Engineer: The target is a DUF6233 domain-containing protein from Streptomyces: MNELPPDPPRLRAILSHLDQQLATTETIATYLRLQREAVHRALTAADPAPTPQQRPQSPSRPKSAYISEQAIHQGHPLGCTVHVGGCVMATRPVTGLTAEEARGALSKDARFFHPCEFCRPDTALGILE

The starting antibody Fv, numbered sequentially along each chain, is: VH: QVQLQQSDAELVKPGASVKISCKASGYTFTGYRMHWAKQKPEQGLEWIGYIYPSNGDTKYNEKFKGKATLTADKSSSTAYMQLNSLTSEDSAVYFCKRGVLPHWGQGTTLTVSS VL: DIQMTQSPASLSVSVGETVTITCRASENIDNRLAWYQQKQGKSPQLLVYAANNLQDGVPSRFSGSGSGTQYSLKINSLQSEDFGSYYCQHIDYSLETFGGGTRLEIK

This is the structural model for those sequences.
């Protein structure tokens, strides 16, 4: 551990830098978790026969206000479509999101997360204007 | 009441270019991809491509690369398709359609005739 | 790219019959499939979305089914207003493909 400066101004600058790095790391961790779940669901879809699925009582829709649906195409970068909960256009397995998670995904990670054109979660979240 | 109003029918000579418009109303134009399709008389529909007016992203069916150019004007909520180097094979009805669960334009008939 | 193969190309039937139109995708499309009806001289009209969801206002004699690479549109008790052309379409955020169409004619 490097020696810390003794003066408050330099200590505050270091703390601000560390706080920013922690926030960035949390965003990356969220992205990787969603991406990992997307890959896991794609593997399940590619091999649906080996065992009876755990009983998803209907198309296993989380009761969240928002949901993320993973990208479908091989050869394309993996991405997610965000929907309002209950959206019928979510035809693949989904992961539930809070409103804050959905807002963060659509505003901060727009290259990976896209709003569903059918249910318009971005309008529902107040971020499209 | 989402509406997509396309420009009028065109009669043009081979080798010319045309630009077909699709004016959108009743929804947020930049929130949806605008797609284009071609239909020759008594034949099926062919997807040409889309433009996403929010950022200008386009994607084209390989068959139409070099033939079609898609643009959009956010200020007028209008999408455009330009067709170049026209031949009789380009004679068709051309439709614009909004994204998933579409509203369709009424179609624009293009006739390429000497 | 995904290819959509629709069959039959045409069908001649009588009012009251039951018709099934099929659409095969070259790879799994996860029910991202729409069915359209098109009357001569008009724009296509949505019948079914997400493979099996009936659009509001479409008669219940229409139904969509299928999964993976195989999809069908079924019309029970065909009515005179049902004649025309039918298309399937794969829709994805980066890719769309129409089937070749099925012309449904009165016998």
């Amino acid at each position: 551990m490097n020696e810390l400066p003794p003066d408050p101004p330099r200590l505050r600058a270091i703390l601000s830098h560390l706080d920013q790095q922690l926030a960035t790391t949390e965003t990356i961790a969220t992205y990787l978790r969603l991406q990992r779940e997307a890959v896991h669901r794609a593997l399940t879809a590619a091999d649906p026969a080996p065992t009876p699925q755990q009983r998803p009582q209907s198309p296993s829709r989380p009761k969240s206000a928002y949901i993320s649906e993973q990208a479908i195409h091989q050869g394309h970068p993996l991405g997610c479509t965000v929907h309002v909960g209950g959206c019928v256009m979510a035809t693949r397995p989904v992961t539930g999101l809070t409103a804050e998670e959905a807002r963060g995904a659509l505003s901060k990670d727009a290259r990976f997360f896209h709003p569903c054109e059918f249910c318009r979660p971005d309008t529902a979240l107040g971020i499209l204007e | 009441q989402v509406q997509l109003q396309q420009s009028d029918a065109e009669l043009v000579k081979p080798g010319a270019s045309v630009k077909i418009s699709c004016k959108a109303s009743g929804y947020t134009f930049t929130g949806y991809r605008m797609h284009w399709a071609k239909q020759k008389p008594e034949q099926g529909l062919e997807w040409i491509g889309y433009i996403y007016p929010s950022n200008g992203d386009t994607k084209y069916n390989e068959k139409f690369k070099g033939k079609a150019t898609l643009t959009a004007d956010k200020s007028s909520s209008t999408a455009y398709m330009q067709l170049n180097s026209l031949t009789s094979e380009d004679s068709a009805v051309y439709f614009c359609k909004r994204g998933v669960l579409p509203h369709w334009g009424q179609g624009t008939t293009l006739t390429v005739s000497s | 790219d995904i290819q959509m193969t629709q069959s039959p190309a045409s069908l001649s039937v009588s009012v009251g019959e039951t018709v099934t139109i099929t659409c095969r995708a070259s790879e799994n499309i996860d029910n991202r499939l729409a069915w359209y009806q098109q009357k001569q001289g008009k724009s296509p009209q949505l019948l079914v979305y997400a493979a099996n969801n009936l659009q509001d206002g479409v008669p219940s004699r229409f139904s969509g089914s299928g999964s993976g690479t195989q999809y069908s549109l079924k019309i029970n008790s065909l009515q005179s207003e049902d004649f025309g052309s039918y298309y399937c379409q794969h829709i994805d955020y980066s890719l769309e493909t129409f089937g070749g169409g099925t012309r449904l004619e009165i016998k």

Analyst: All structures and binding outcomes here are computed predictions, and none has been measured.

Engineer: The first trial is light-chain R32Y+A50D+N53V+Y93P. Arg32 salt-bridges target Glu69 and lies against the like-charged target Arg92; the others only graze the target.

Analyst: Predicted affinity decreases sharply, with no reliable pose. Losing the charge that pairs with Glu69 may contribute, but the mutations cannot be separated.

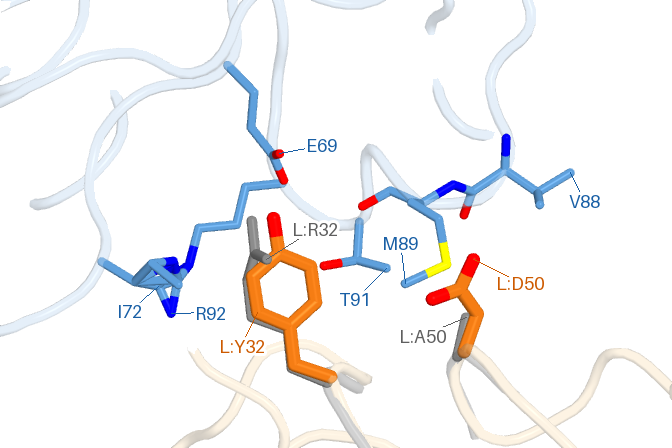
Light-chain R32Y+A50D overlaid on the earlier pose near target Glu69 and Arg92, with old side chains gray, new ones orange and target residues blue. These views use one predicted model apiece and draw its polar contacts as dashes; some don't hold up in repeat predictions, and the text doesn't count them.

Engineer: What about heavy-chain R33E with light-chain I29Q+D30I+A50M? Arg33 and Asp30 form salt bridges and backbone hydrogen bonds, Arg33 with target Glu117, Asp30 with target Arg92 and Thr91 respectively. Ile29 and Ala50 make glancing contact.

Analyst: Predicted affinity falls steeply, and the pose is uncertain. Glu33 may be repelled by Glu117.

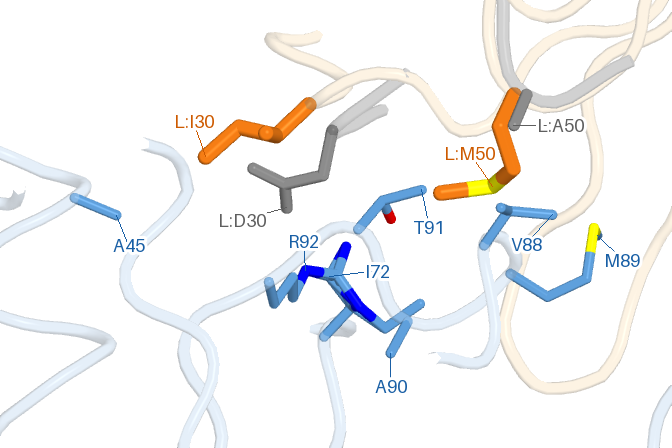
Light-chain D30I+A50M overlaid on the earlier pose near target Met89, Thr91 and Arg92.

Engineer: Next is heavy-chain Y32D+G99H with light-chain E27S+N53V. Tyr32 rests on target Glu117 and Arg120; the rest touch little or nothing.

Analyst: There is a large decrease in predicted affinity. Without a dependable pose, the cause is unclear.

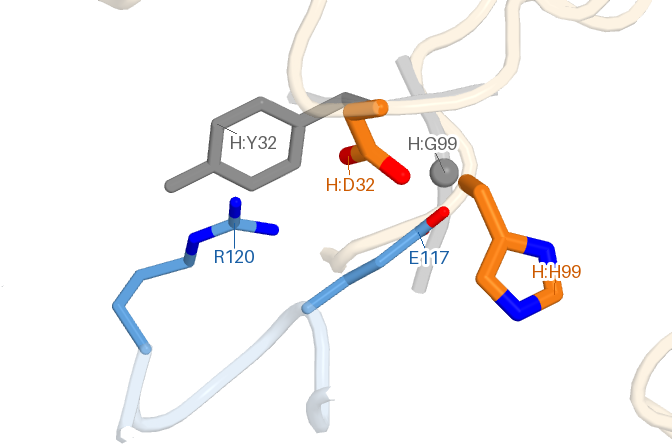
Heavy-chain Y32D+G99H overlaid on the earlier pose near target Glu117 and Arg120.

Engineer: And heavy-chain G31Y with light-chain R32E? Gly31's backbone hydrogen-bonds to target Arg120, and Arg32 pairs with target Glu69.

Analyst: Predicted affinity decreases. The placement is unreliable, but an acid facing Glu69 is a plausible liability.

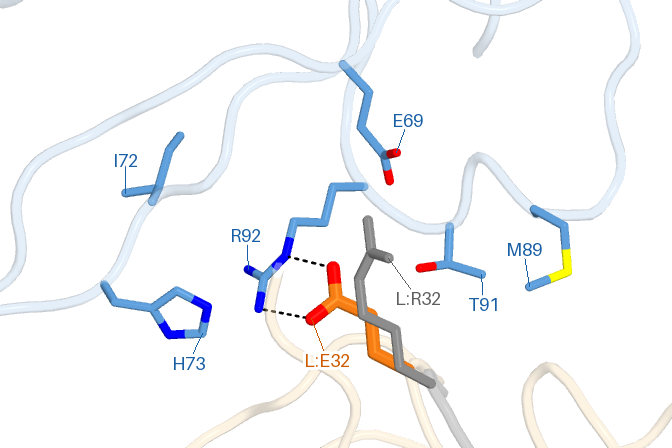
Light-chain R32E near target Glu69 and Arg92.

Engineer: Light-chain A50G+D92S? Ala50 grazes target Val88, Met89 and Thr91, and Asp92 brushes target Ile72.

Analyst: Predicted affinity goes down, with no trustworthy pose. Such faint contacts do not explain the loss.

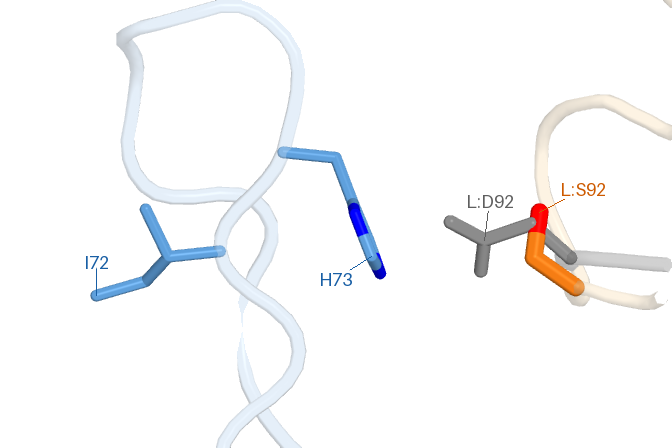
Light-chain D92S near target Ile72 and His73.

Engineer: Now heavy-chain Y32L with light-chain L95G. Tyr32 lies against target Glu117 and Arg120, Leu95 against target His73.

Analyst: Predicted affinity is essentially unchanged, so the start remains the running best. Leu32 keeps both contacts, suggesting the ring is dispensable, while Gly95 loses touch. Heavy-chain Val100 gains a backbone hydrogen bond to Glu117, perhaps offsetting the one heavy-chain Gly31 loses to Arg120.

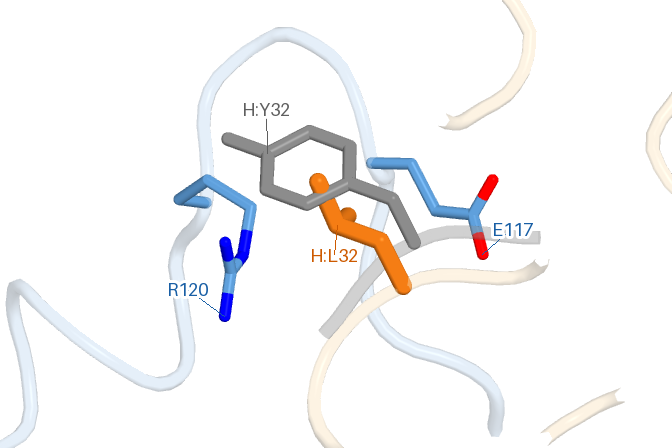
Heavy-chain Y32L near target Glu117 and Arg120.

Engineer: How about heavy-chain T28Y with light-chain R32W? Thr28 skims target Leu128, and Arg32 salt-bridges target Glu69.

Analyst: Predicted affinity drops sharply, and no convincing pose emerges. Tryptophan is bulky and cannot pair with Glu69, though Tyr28 may also matter.

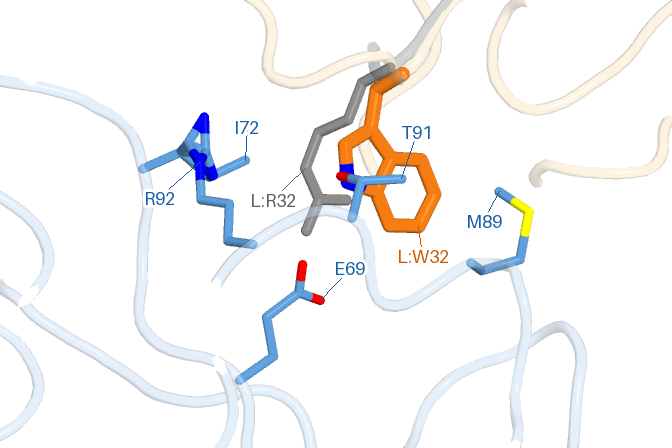
Light-chain R32W overlaid on the earlier pose near target Glu69 and Arg92.

Engineer: Take heavy-chain Y32N+R33Q+Y52P with light-chain Y49N. Tyr32 and Arg33 engage target Glu117, Tyr52 has no steady contact, and Tyr49 leans on target Val88.

Analyst: Predicted affinity decreases, leaving the pose in doubt. Asn49 offers less hydrophobic surface and Gln33 lacks a charge; either could contribute.

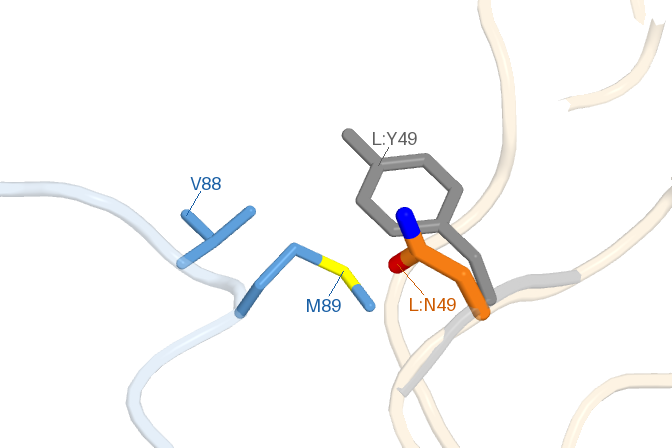
Light-chain Y49N overlaid on the earlier pose near target Val88 and Met89.

Engineer: Heavy-chain G99R with light-chain D92K? Gly99 just reaches target Glu117, and Asp92 target Ile72.

Analyst: The decrease in predicted affinity is large. No reliable pose shows why, but arginine may crowd the heavy-chain loop, and Lys92 may repel target Arg92.

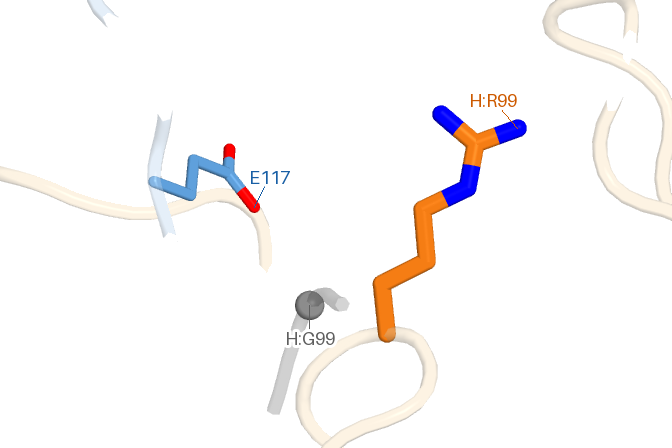
Heavy-chain G99R overlaid on the earlier pose near target Glu117.

Engineer: Next, heavy-chain Y32R with light-chain D30E. Tyr32 touches target Glu117 and Arg120; Asp30 bonds to target Thr91 and Arg92.

Analyst: Predicted affinity declines, and the pose is unresolved. Glu30 keeps its charge, while Arg32 could introduce repulsion with Arg120.

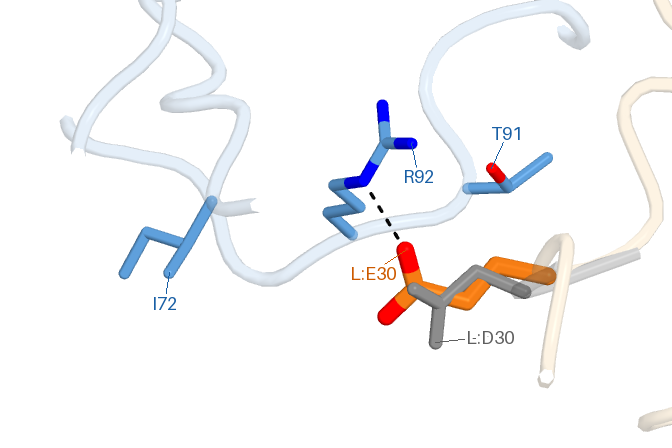
Light-chain D30E near target Thr91 and Arg92.

Engineer: What of heavy-chain G31N+Y32L with light-chain D30N+L95V? Gly31 and Tyr32 meet target Arg120, Asp30 meets target Thr91 and Arg92, and Leu95 target His73.

Analyst: Predicted affinity decreases, without a credible pose. Leu32 is tolerated in the earlier pairing, so suspicion falls on the others, perhaps the loss of glycine's backbone freedom.

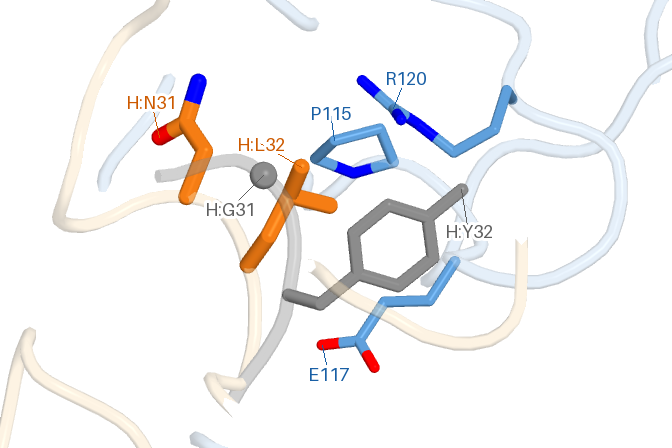
Heavy-chain G31N+Y32L near target Glu117 and Arg120.

Engineer: Now heavy-chain V100I with light-chain D92E. Val100 rests on target Met89, and Asp92 grazes target Ile72.

Analyst: Predicted affinity increases, making this the running best. Glu92 presses against Ile72 and salt-bridges target Arg92, probably thanks to its extra methylene. Ile100 only brushes target Met89, Glu117 and Phe118, and light-chain Asn31 leaves target Thr91. The new salt bridge is the likelier benefit, though it is not isolated.

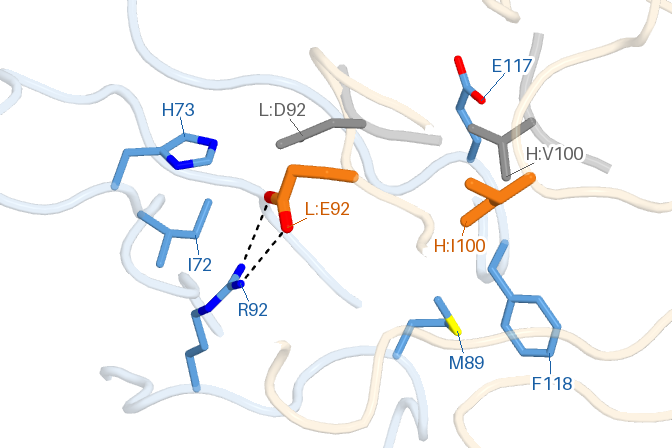
Heavy-chain V100I and light-chain D92E near target Ile72, Met89, Arg92 and Phe118.

Engineer: On that design, heavy-chain R33P with light-chain Y93S? Arg33 bonds to target Glu117, and Tyr93 now lies on target Thr81.

Analyst: Predicted affinity decreases greatly, with no dependable pose. Proline removes both a charge and a backbone NH, and serine may be too small to reach Thr81.

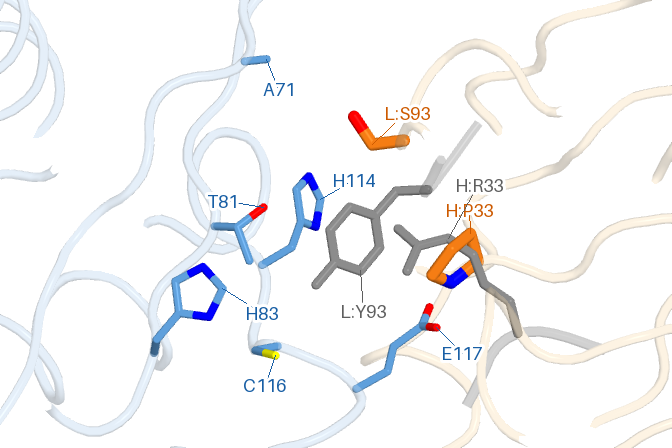
Heavy-chain R33P and light-chain Y93S near target Thr81, His114 and Glu117.

Engineer: Light-chain D30F+R32K? Asp30 hydrogen-bonds to target Thr91 and salt-bridges target Arg92; Arg32 pairs with target Glu69 but sits close to Arg92.

Analyst: Predicted affinity rises, and both mutations join the running best. Phe30 gives up the salt bridge but keeps the backbone bond and the packing against Arg92. Lys32 retains Glu69 and adds a hydrogen bond to target Met89's backbone. Its charge no longer sits close to Arg92, which may ease repulsion. Light-chain Glu27 also hydrogen-bonds to target His73, and light-chain Asn31 returns to Thr91.

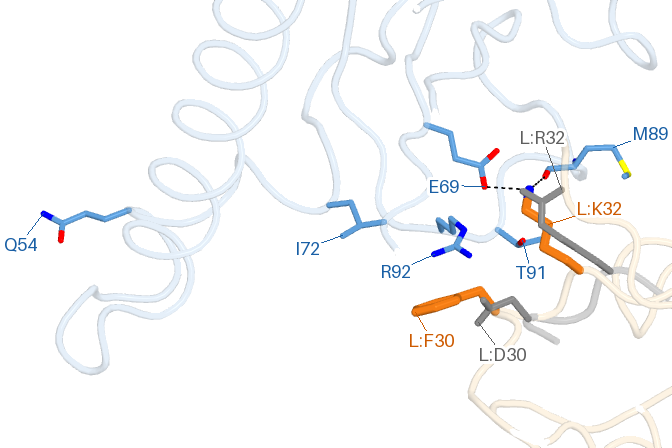
Light-chain D30F+R32K near target Glu69, Met89, Thr91 and Arg92.

Engineer: From there, heavy-chain Y32R+G99L with light-chain Y49F+A50T? Tyr32 touches target Glu117 and Arg120, Tyr49 now touches target Phe118, and Gly99 and Ala50 make slight contact.

Analyst: Predicted affinity decreases, so these are dropped. Phe49 and Thr50 add packing around target Met89, and Arg32 salt-bridges target Asp122 but lies near the like-charged Arg120. In the heavy chain, Arg98 takes over Arg33's salt bridge to Glu117, Gly31 loses its bond to Arg120, and Leu101 leaves Phe118. Those disruptions may outweigh the gains.

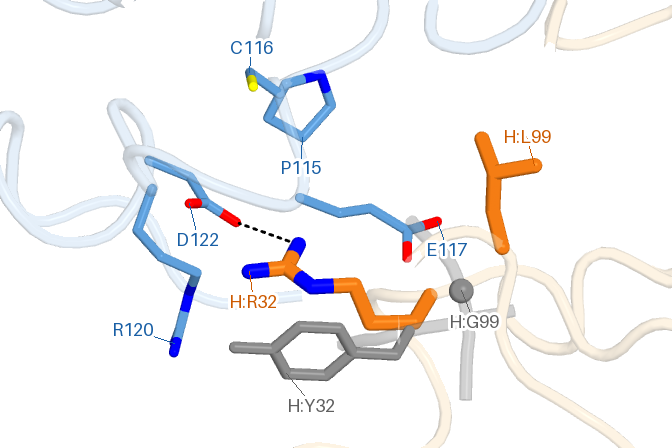
Heavy-chain Y32R+G99L near target Glu117, Arg120 and Asp122.

Engineer: And heavy-chain Y32D with light-chain N31R+Y93H+E96L? Tyr32 rests on target Glu117 and Arg120, Asn31 on target Thr91 and Tyr93 now on target His114; Glu96 has no steady partner.

Analyst: Predicted affinity increases, and all these enter the running best. His93 nestles among target Leu78, Gly79, Cys80, Thr81 and His114, hydrogen-bonding to Thr81; a smaller polar ring seems to suit these strands. Asp32 salt-bridges Arg120, though it sits near the like-charged Glu117, and heavy-chain Arg33 loses its salt bridge there. Arg31 stays on Thr91, and Leu96 makes no steady contact. Credit cannot be divided, and Y32D also appears in an earlier losing trial, so context evidently matters.

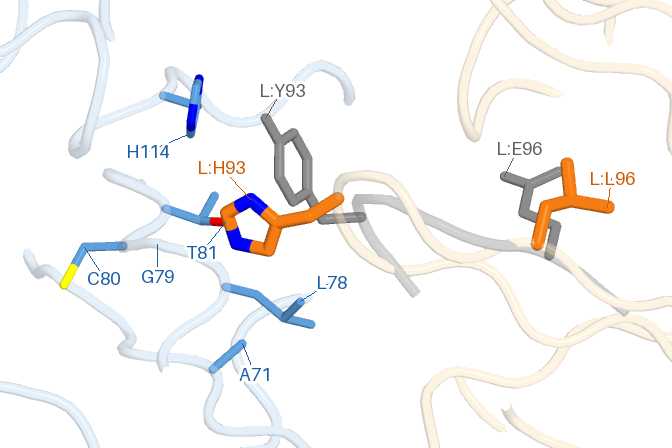
Light-chain Y93H+E96L near target Leu78, Thr81 and His114.

Engineer: Which design is best overall?

Analyst: That one, carrying heavy-chain Y32D+V100I and light-chain D30F+N31R+R32K+D92E+Y93H+E96L. Its predicted affinity is far above the start's, with moderate confidence in the interface. The sequence is: VH: QVQLQQSDAELVKPGASVKISCKASGYTFTGDRMHWAKQKPEQGLEWIGYIYPSNGDTKYNEKFKGKATLTADKSSSTAYMQLNSLTSEDSAVYFCKRGILPHWGQGTTLTVSS VL: DIQMTQSPASLSVSVGETVTITCRASENIFRKLAWYQQKQGKSPQLLVYAANNLQDGVPSRFSGSGSGTQYSLKINSLQSEDFGSYYCQHIEHSLLTFGGGTRLEIK

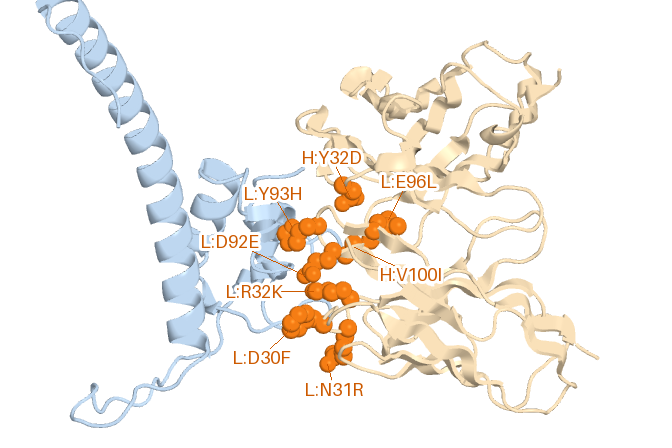
The final complex, target pale blue and binder pale orange, with side chains that differ from the start as orange spheres.

Engineer: What does this target want from a binder?

Analyst: Around target Glu69, Thr91 and Arg92, the predictions favor a light chain with lysine at 32, an acid long enough to reach Arg92 at 92, and a backbone bond plus packing at 30, where no charge is needed. They also favor histidine at light-chain 93 against target Thr81, and an aromatic at light-chain 49 over target Met89 and Phe118.

Around target Glu117, Phe118 and Arg120, they favor heavy-chain Gly31 and Arg33 for backbone hydrogen bonds, and aliphatic residues at 100 and 101. Heavy-chain 32 can pack there or pair with Arg120 as aspartate.

They disfavor aromatic or acidic residues at light-chain 32, arginine at heavy-chain 32, large side chains at heavy-chain 99, and replacing heavy-chain Gly31 or Arg33. Every trial combines mutations, so each preference remains an inference.